The target is the addiction module antidote protein of Candidatus Erwinia dacicola.

Target sequence: MTNKFNNQQEIVEYLNLQAESGYHRVLIAAIRTVVRDKGVDPVAREACMTIDEVGSTLSGKTEPSFSAILKITKALRLKLHFTIA

Starting nanobody, numbered sequentially like the target: QVQLQESGGGLVQAGGSLRLSCAASGRTPFIFGMGWFRQAPGKEREFVATILFDFDETYYTDSVKGRFTISRDNAKNTVYLQMNSLKPDDTAVYYCAASPKYSDGLDRPGGYDYWGQGTQVTVSS

Predicted structure:
Amino acid sequence: MTNKFNNQQEIVEYLNLQAESGYHRVLIAAIRTVVRDKGVDPVAREACMTIDEVGSTLSGKTEPSFSAILKITKALRLKLHFTIA
Amino acid sequence: QVQLQESGGGLVQAGGSLRLSCAASGRTPFIFGMGWFRQAPGKEREFVATILFDFDETYYTDSVKGRFTISRDNAKNTVYLQMNSLKPDDTAVYYCAASPKYSDGLDRPGGYDYWGQGTQVTVSS
Repeated sequence: MTNKFNNQQEIVEYLNLQAESGYHRVLIAAIRTVVRDKGVDPVAREACMTIDEVGSTLSGKTEPSFSAILKITKALRLKLHFTIA
Repeated sequence: QVQLQESGGGLVQAGGSLRLSCAASGRTPFIFGMGWFRQAPGKEREFVATILFDFDETYYTDSVKGRFTISRDNAKNTVYLQMNSLKPDDTAVYYCAASPKYSDGLDRPGGYDYWGQGTQVTVSS
């Protein structure tokens, strides 16, 4: 089965592109796409979260905690960086 | 580089139906959404419908609501426009468009980076 992303650099480019609008629903949906591509189970294990917790955090139905988002991005082996707009 | 190819246009009697397809090929940076626009002779390109892939959300211009349905094949970068109850006023060249990111302008041509060449739809009375 072919993965959507060929490598980690593509994941970074995708997430940064979707973050450009500043609209949180777009970024959360983008993170969900990356998690589905990597597999929810291994990401949840690495984040020290249950599969249900990851699912609800990324569902788009609620406002997720920022700490949950950071656990997931760290599990994806990503760091947050800020640049001047 | 994303290339978009429309198909399914043609001539149809008023009240009839057509299904347009738009296939995206090439190496995409990623497609966030795809939409349909149309242009009748002497008029500006008009928004018809869009589908946002990651949200599974669809949007339509008012004149086509209830008659047109936009959908996608999740296994492919292909989008469909099912056009029912067609009217002569629907006569136009229909263009497929794609955007790699969200923007507030997805109901306007400027919100889309990639465009197809268009397919003619003609509805006779």

All structures and effects described here are unverified predictions from a structural model, not measurements.

## Candidate 1: F55A

Under F55A, predicted binding to the target is worse. The mutation removes an aromatic ring from the binder's CDR2. Neither design is placed reliably on the target, so contacts cannot explain the decline. The starting design remains the reference.

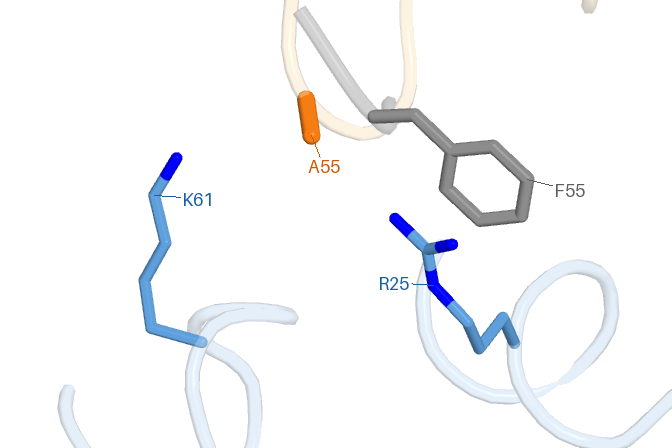
F55A near target R25 and K61, with the old binder laid onto the new pose, the old side chain gray, the new one orange and target residues blue. Dashes in these pictures mark polar contacts in a single prediction; the text counts only contacts that most of the models share.

## Candidate 2: K101R

Where K101R is made, the binder's predicted affinity slips. This CDR3 mutation keeps the positive charge but spreads it over a broader group. The pose is still uncertain, leaving the cause unknown, and the reference stands.

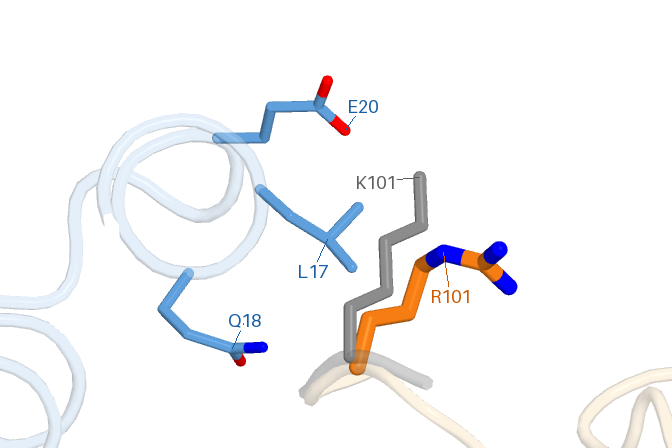
K101R with target L17, Q18 and E20.

## Candidate 3: F53L and F55L

With F53L and F55L, predicted affinity improves, and a credible pose emerges. In CDR2, L53 rests against target M1, while L55 lies against target R25 and V26. Leucine stays hydrophobic but may fit where a rigid ring does not. Neither mutation can be credited alone, and the pair becomes the reference.

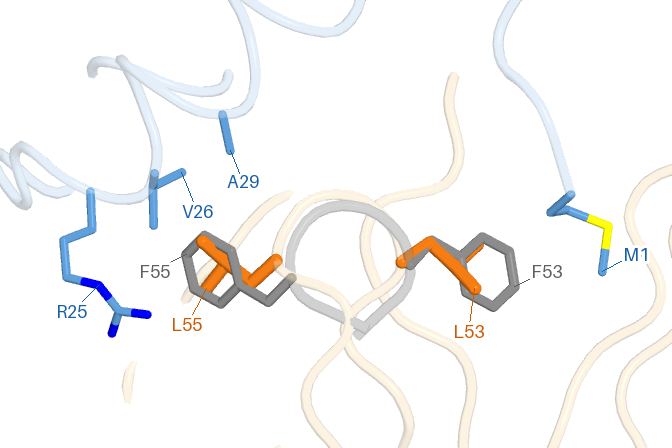
F53L and F55L with target M1, R25, V26 and A29.

## Candidate 4: D54E

For D54E, the model returns essentially unaltered binding. D54 in CDR2 hydrogen-bonds to target Y14 and T33 and makes a backbone hydrogen bond with target R32. The longer glutamate keeps the T33 and R32 bonds but loses Y14, at no evident cost in this background. The reference retains aspartate.

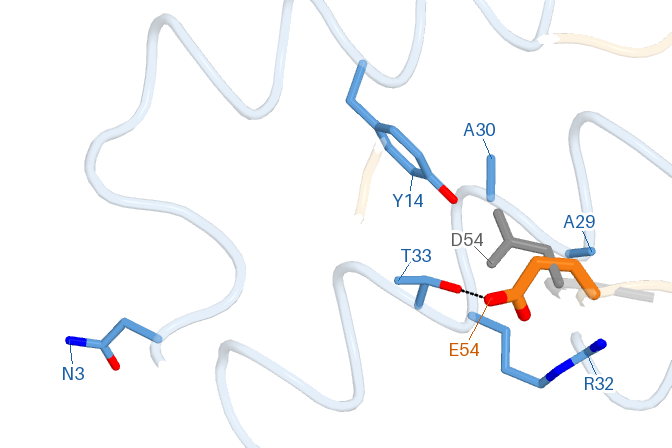
D54E with target Y14, R32, T33 and nearby residues.

## Candidate 5: Y102D

Under Y102D, modelled binding is far worse. The CDR3 tyrosine lies against target S21, Y23 and V26, whereas the aspartate variant has no dependable pose. A small, charged group is probably a poor substitute for a ring on this largely nonpolar patch. The mutation is dropped.

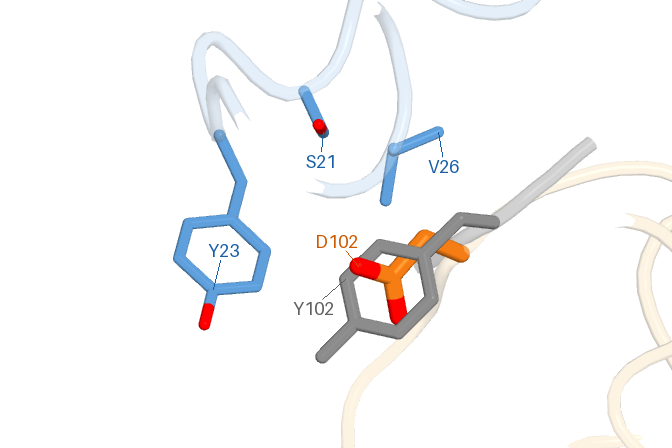
Y102D with target S21, Y23 and V26.

## Candidate 6: M34V, P100L and K101R

Where M34V, P100L and K101R are combined, predicted affinity is roughly preserved. Binder position 34 in CDR1 still touches target M1, and position 100 in CDR3 keeps its backbone hydrogen bond with target Q18. R101 stays against target L17 but lacks the lysine's salt bridge to target E20. Other contacts are both gained and lost, and the even result could conceal opposing effects. The reference is unchanged.

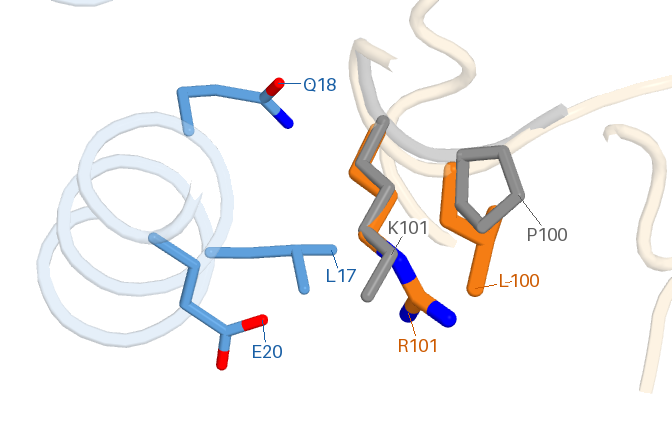
P100L and K101R with target L17, Q18 and E20.

## Candidate 7: R27K and E57D

With R27K and E57D, predicted affinity worsens. In the reference, R27 in CDR1 forms a salt bridge with target E10, and E57 in CDR2 forms one with target R25. The variant cannot be placed with confidence. Both charges survive, so shorter reach or altered geometry may be responsible, at either position. Neither mutation is kept.

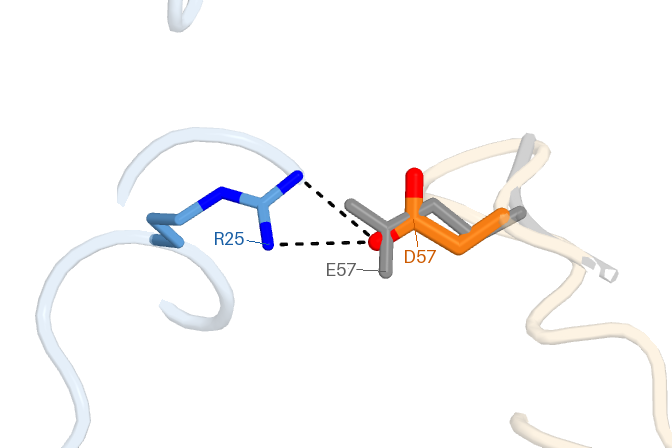
E57D with target R25.

## Candidate 8: I31Q and L55P

For I31Q with L55P, the model returns severely impaired binding, and the pose becomes uncertain. In the reference, I31 in CDR1 makes a backbone hydrogen bond with target N3, and L55 covers target R25 and V26. Glutamine makes a hydrophobic position polar, while proline constrains the backbone and offers less packing surface. Either could do the damage, and both are discarded.

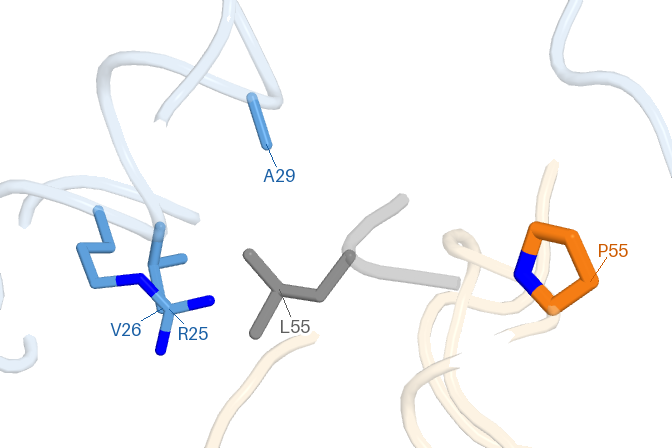
L55P with target R25, V26 and A29, the variant laid onto the earlier pose.

## Candidate 9: Y102F

Under Y102F, predicted binding is better. The ring stays against target Y23 and V26, and although the S21 contact is absent here, a backbone hydrogen bond with target Q18 appears. Binder I31 also gains contact with target M1, and binder F32 with Q18. Taken with Y102D, this suggests that the ring is what matters and that it settles better without a hydroxyl. This candidate becomes the reference.

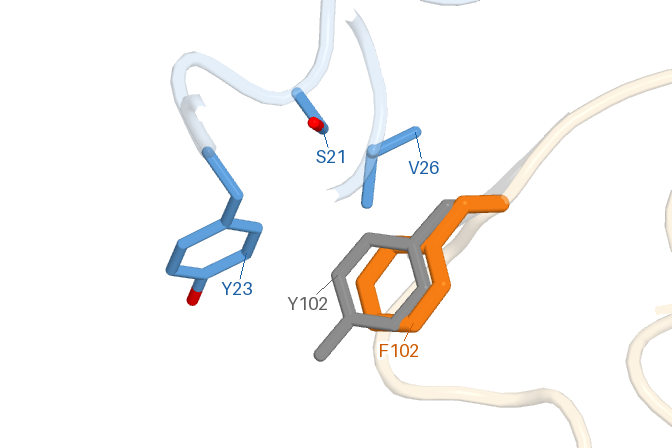
Y102F with target S21, Y23 and V26.

## Candidate 10: T28Q, P29A and K101R

Where T28Q, P29A and K101R are made together, predicted affinity climbs. The CDR1 positions are peripheral: 28 grazes target N6 and E10 before and only E10 after, while 29 skims target N3 throughout. R101 keeps the contact with target L17 and gives up the salt bridge to target E20. These contacts do not explain the gain, although removing proline may let the loop relax. All three mutations enter the reference.

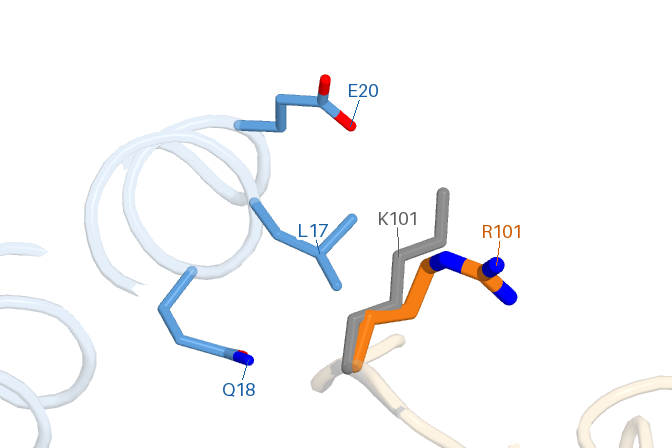
K101R with target L17, Q18 and E20.

## Candidate 11: Q28T, R101K and F102Y

With the reversions Q28T, R101K and F102Y, predicted affinity worsens. K101 recovers its salt bridge to target E20, and binder R27 gains one to target E13. However, T28 makes no lasting contact, Y102 lacks the phenylalanine's contacts with target Q18 and S21, and CDR1 and the adjoining framework lose packing against target M1 and F5. Added salt bridges apparently do not make up for these losses. The reference stands.

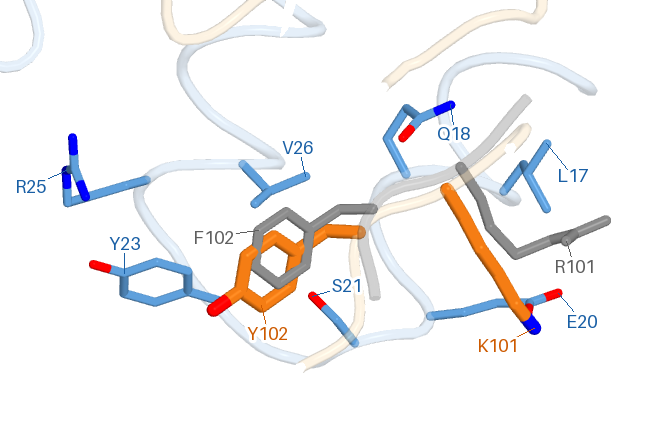
R101K and F102Y with target L17, Q18, E20, S21, Y23, R25 and V26.

## Candidate 12: D54E

For D54E on the current reference, the model returns impaired binding. Glutamate again keeps the bonds with target R32 and T33 and loses Y14, and its packing moves from target A29 to T33. Binder A24, L55 and F102 also lose contacts with target M1, A29 and Q18, respectively. The extra methylene, tolerated earlier, may now disturb a closer fit. Aspartate stays.

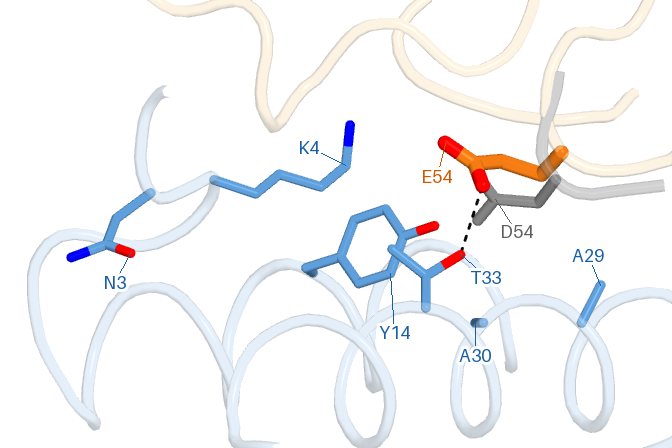
D54E with target Y14, A29, T33 and nearby residues.

## Candidate 13: D54E and P100L

Under D54E with P100L, predicted binding is worse. E54 gains a salt bridge to target R36 but again misses target Y14, while L100 keeps the backbone bond with target Q18. Binder F30 loses target E13, and binder I31 loses target M1 and N3. The new charge pair seems unable to offset this loosening of CDR1, and neither mutation is kept.

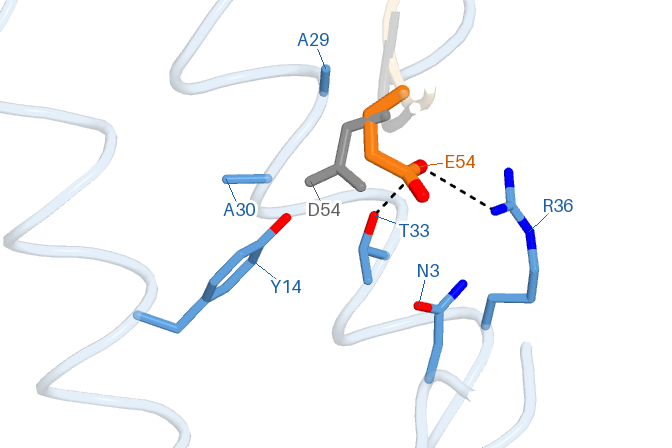
D54E with target Y14, T33, R36 and nearby residues.

## Candidate 14: F30A, D54W and R101F

Where F30A, D54W and R101F are made, predicted affinity falls steeply, and no reliable pose remains. Alanine removes a CDR1 ring that touches target F5, E10, E13 and Y14. Tryptophan replaces the carboxylate bonded to target Y14 and T33, and phenylalanine removes the charge beside target L17. Their separate effects cannot be read from this candidate, which is set aside.

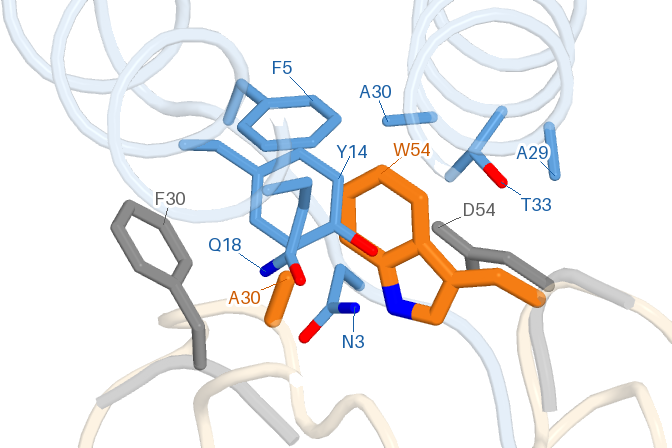
F30A and D54W with target F5, Y14, T33 and nearby residues, the variant laid onto the earlier pose.

## Candidate 15: F30Y and Y59F

With F30Y and Y59F, predicted affinity worsens greatly. Y30 still touches target F5 and Y14, adds N3 and hydrogen-bonds to E10, but leaves E13. In CDR2, position 59 loses its faint contact with target R25. Binder L55 and F102 also lose contacts with target A29 and Q18. The added hydroxyl may shift the whole binder, though Y59F could contribute. The reference is retained.

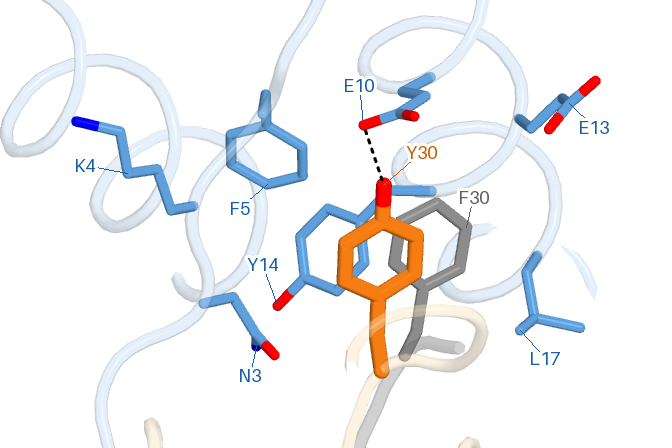
F30Y with target N3, F5, E10, E13, Y14 and nearby residues.

## Candidate 16: P100L

For P100L alone, the model returns severely impaired binding. Its own backbone bond with target Q18 persists, but binder F102 loses Q18 and binder F30 loses target E13. Proline may help hold CDR3 in shape. The penalty is smaller in candidate 13 and not apparent in candidate 6, so it seems to depend on the surrounding sequence. Proline stays.

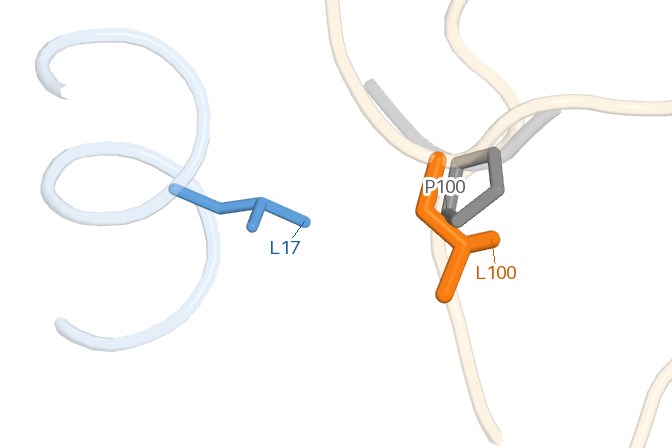
P100L with target L17.

## Candidate 17: D54W

Under D54W, predicted binding is far worse, and the pose is no longer trustworthy. The bulky indole probably cannot fit where aspartate sits against target A29 and bonds to target Y14 and T33. This mutation could by itself account for the decline in candidate 14, and it is not kept.

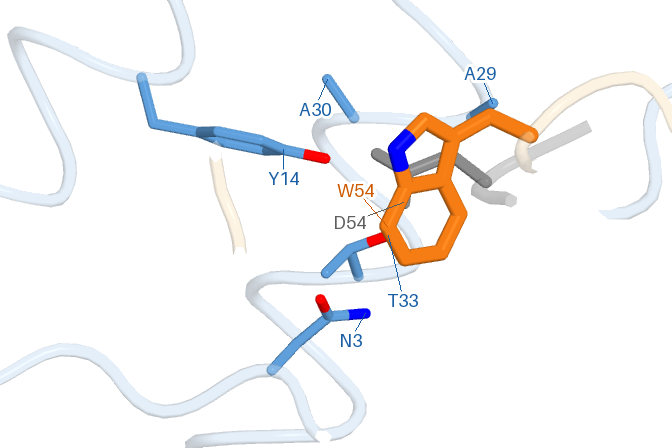
D54W with target N3, Y14, A29, A30 and T33.

## Candidate 18: F32I and R101E

Where F32I and R101E are made, predicted affinity drops sharply, leaving no well-defined pose. In the reference, F32 in CDR1 lies against target Q18 and V26, and R101 against target L17. Isoleucine may fill the ring's space poorly, and glutamate may be repelled by target E20. The two explanations cannot be separated, and the reference stands.

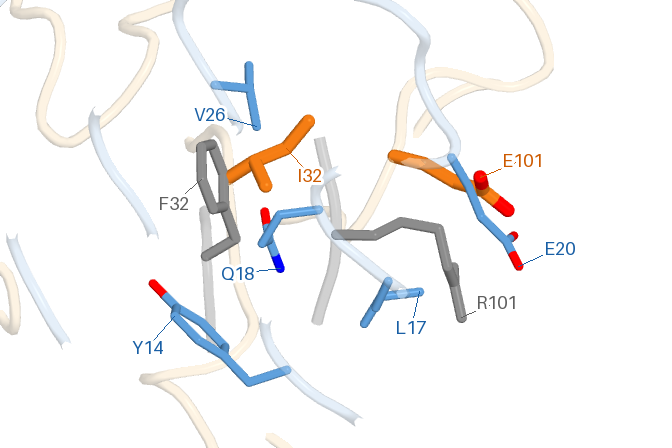
F32I and R101E with target Y14, L17, Q18, E20 and V26.

## Candidate 19: M34V

With M34V, predicted affinity improves. Valine touches target M1 as methionine does, and V79 in the binder's framework now reaches M1 too. The shorter side chain plausibly leaves room for the target's methionine to settle deeper. In candidate 6, the accompanying mutations may mask such a benefit. M34V joins the reference.

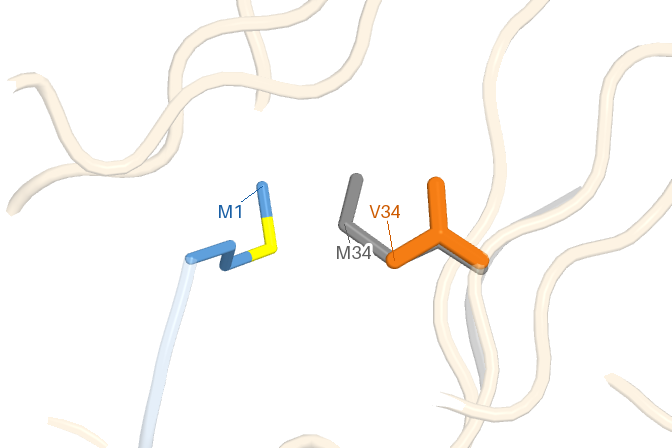
M34V with target M1.

## What the predictions favor

Candidate 19 is the best design overall, carrying T28Q, P29A, M34V, F53L, F55L, K101R and Y102F. Its predicted binding is far better than that of the starting design, although confidence in its interface is only moderate.

Final sequence: QVQLQESGGGLVQAGGSLRLSCAASGRQAFIFGVGWFRQAPGKEREFVATILLDLDETYYTDSVKGRFTISRDNAKNTVYLQMNSLKPDDTAVYYCAASPRFSDGLDRPGGYDYWGQGTQVTVSS

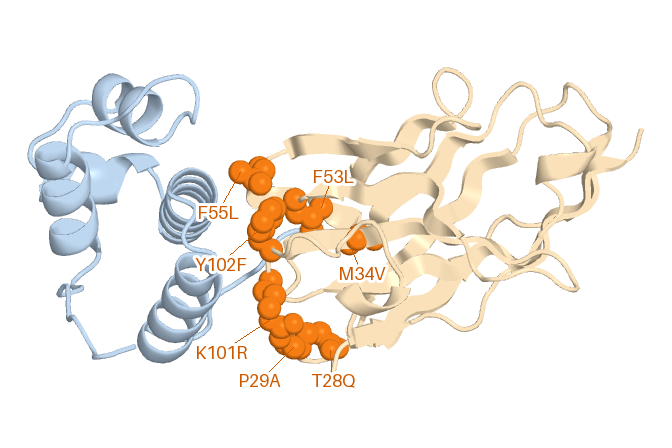
The final complex, with the target pale blue, the binder pale orange and side chains that differ from the start as orange spheres.

The predictions favor a compact hydrophobic pocket for target M1, lined by binder A24, I31, V34, L53 and V79, with framework D73 and N74 hydrogen-bonding to its backbone. They also favor phenylalanines along the target's helices: binder F30 against F5, E10, E13 and Y14, binder F32 against Q18 and V26, and binder F102 against Y23 and V26. Binder L55 adds packing against target R25, V26 and A29. The support is clearest for V34 and F102, each tested alone.

Among polar contacts, the model prefers a short carboxylate at binder 54 for target Y14 and T33, and the best design retains binder E57 opposite target R25. Proline suits binder 100, whose backbone bonds to target Q18. Binder 101 keeps a long, positive side chain beside target L17, though arginine shows no independent advantage over lysine.

The predictions argue against bulk at binder 54, aspartate or the tyrosine hydroxyl at 102, and leucine at 100. Changes to F30, I31, F32 and L55 also warrant caution, although in the docked designs these are tested only in combination. An extra salt bridge is not expected to help when it comes at the expense of packing.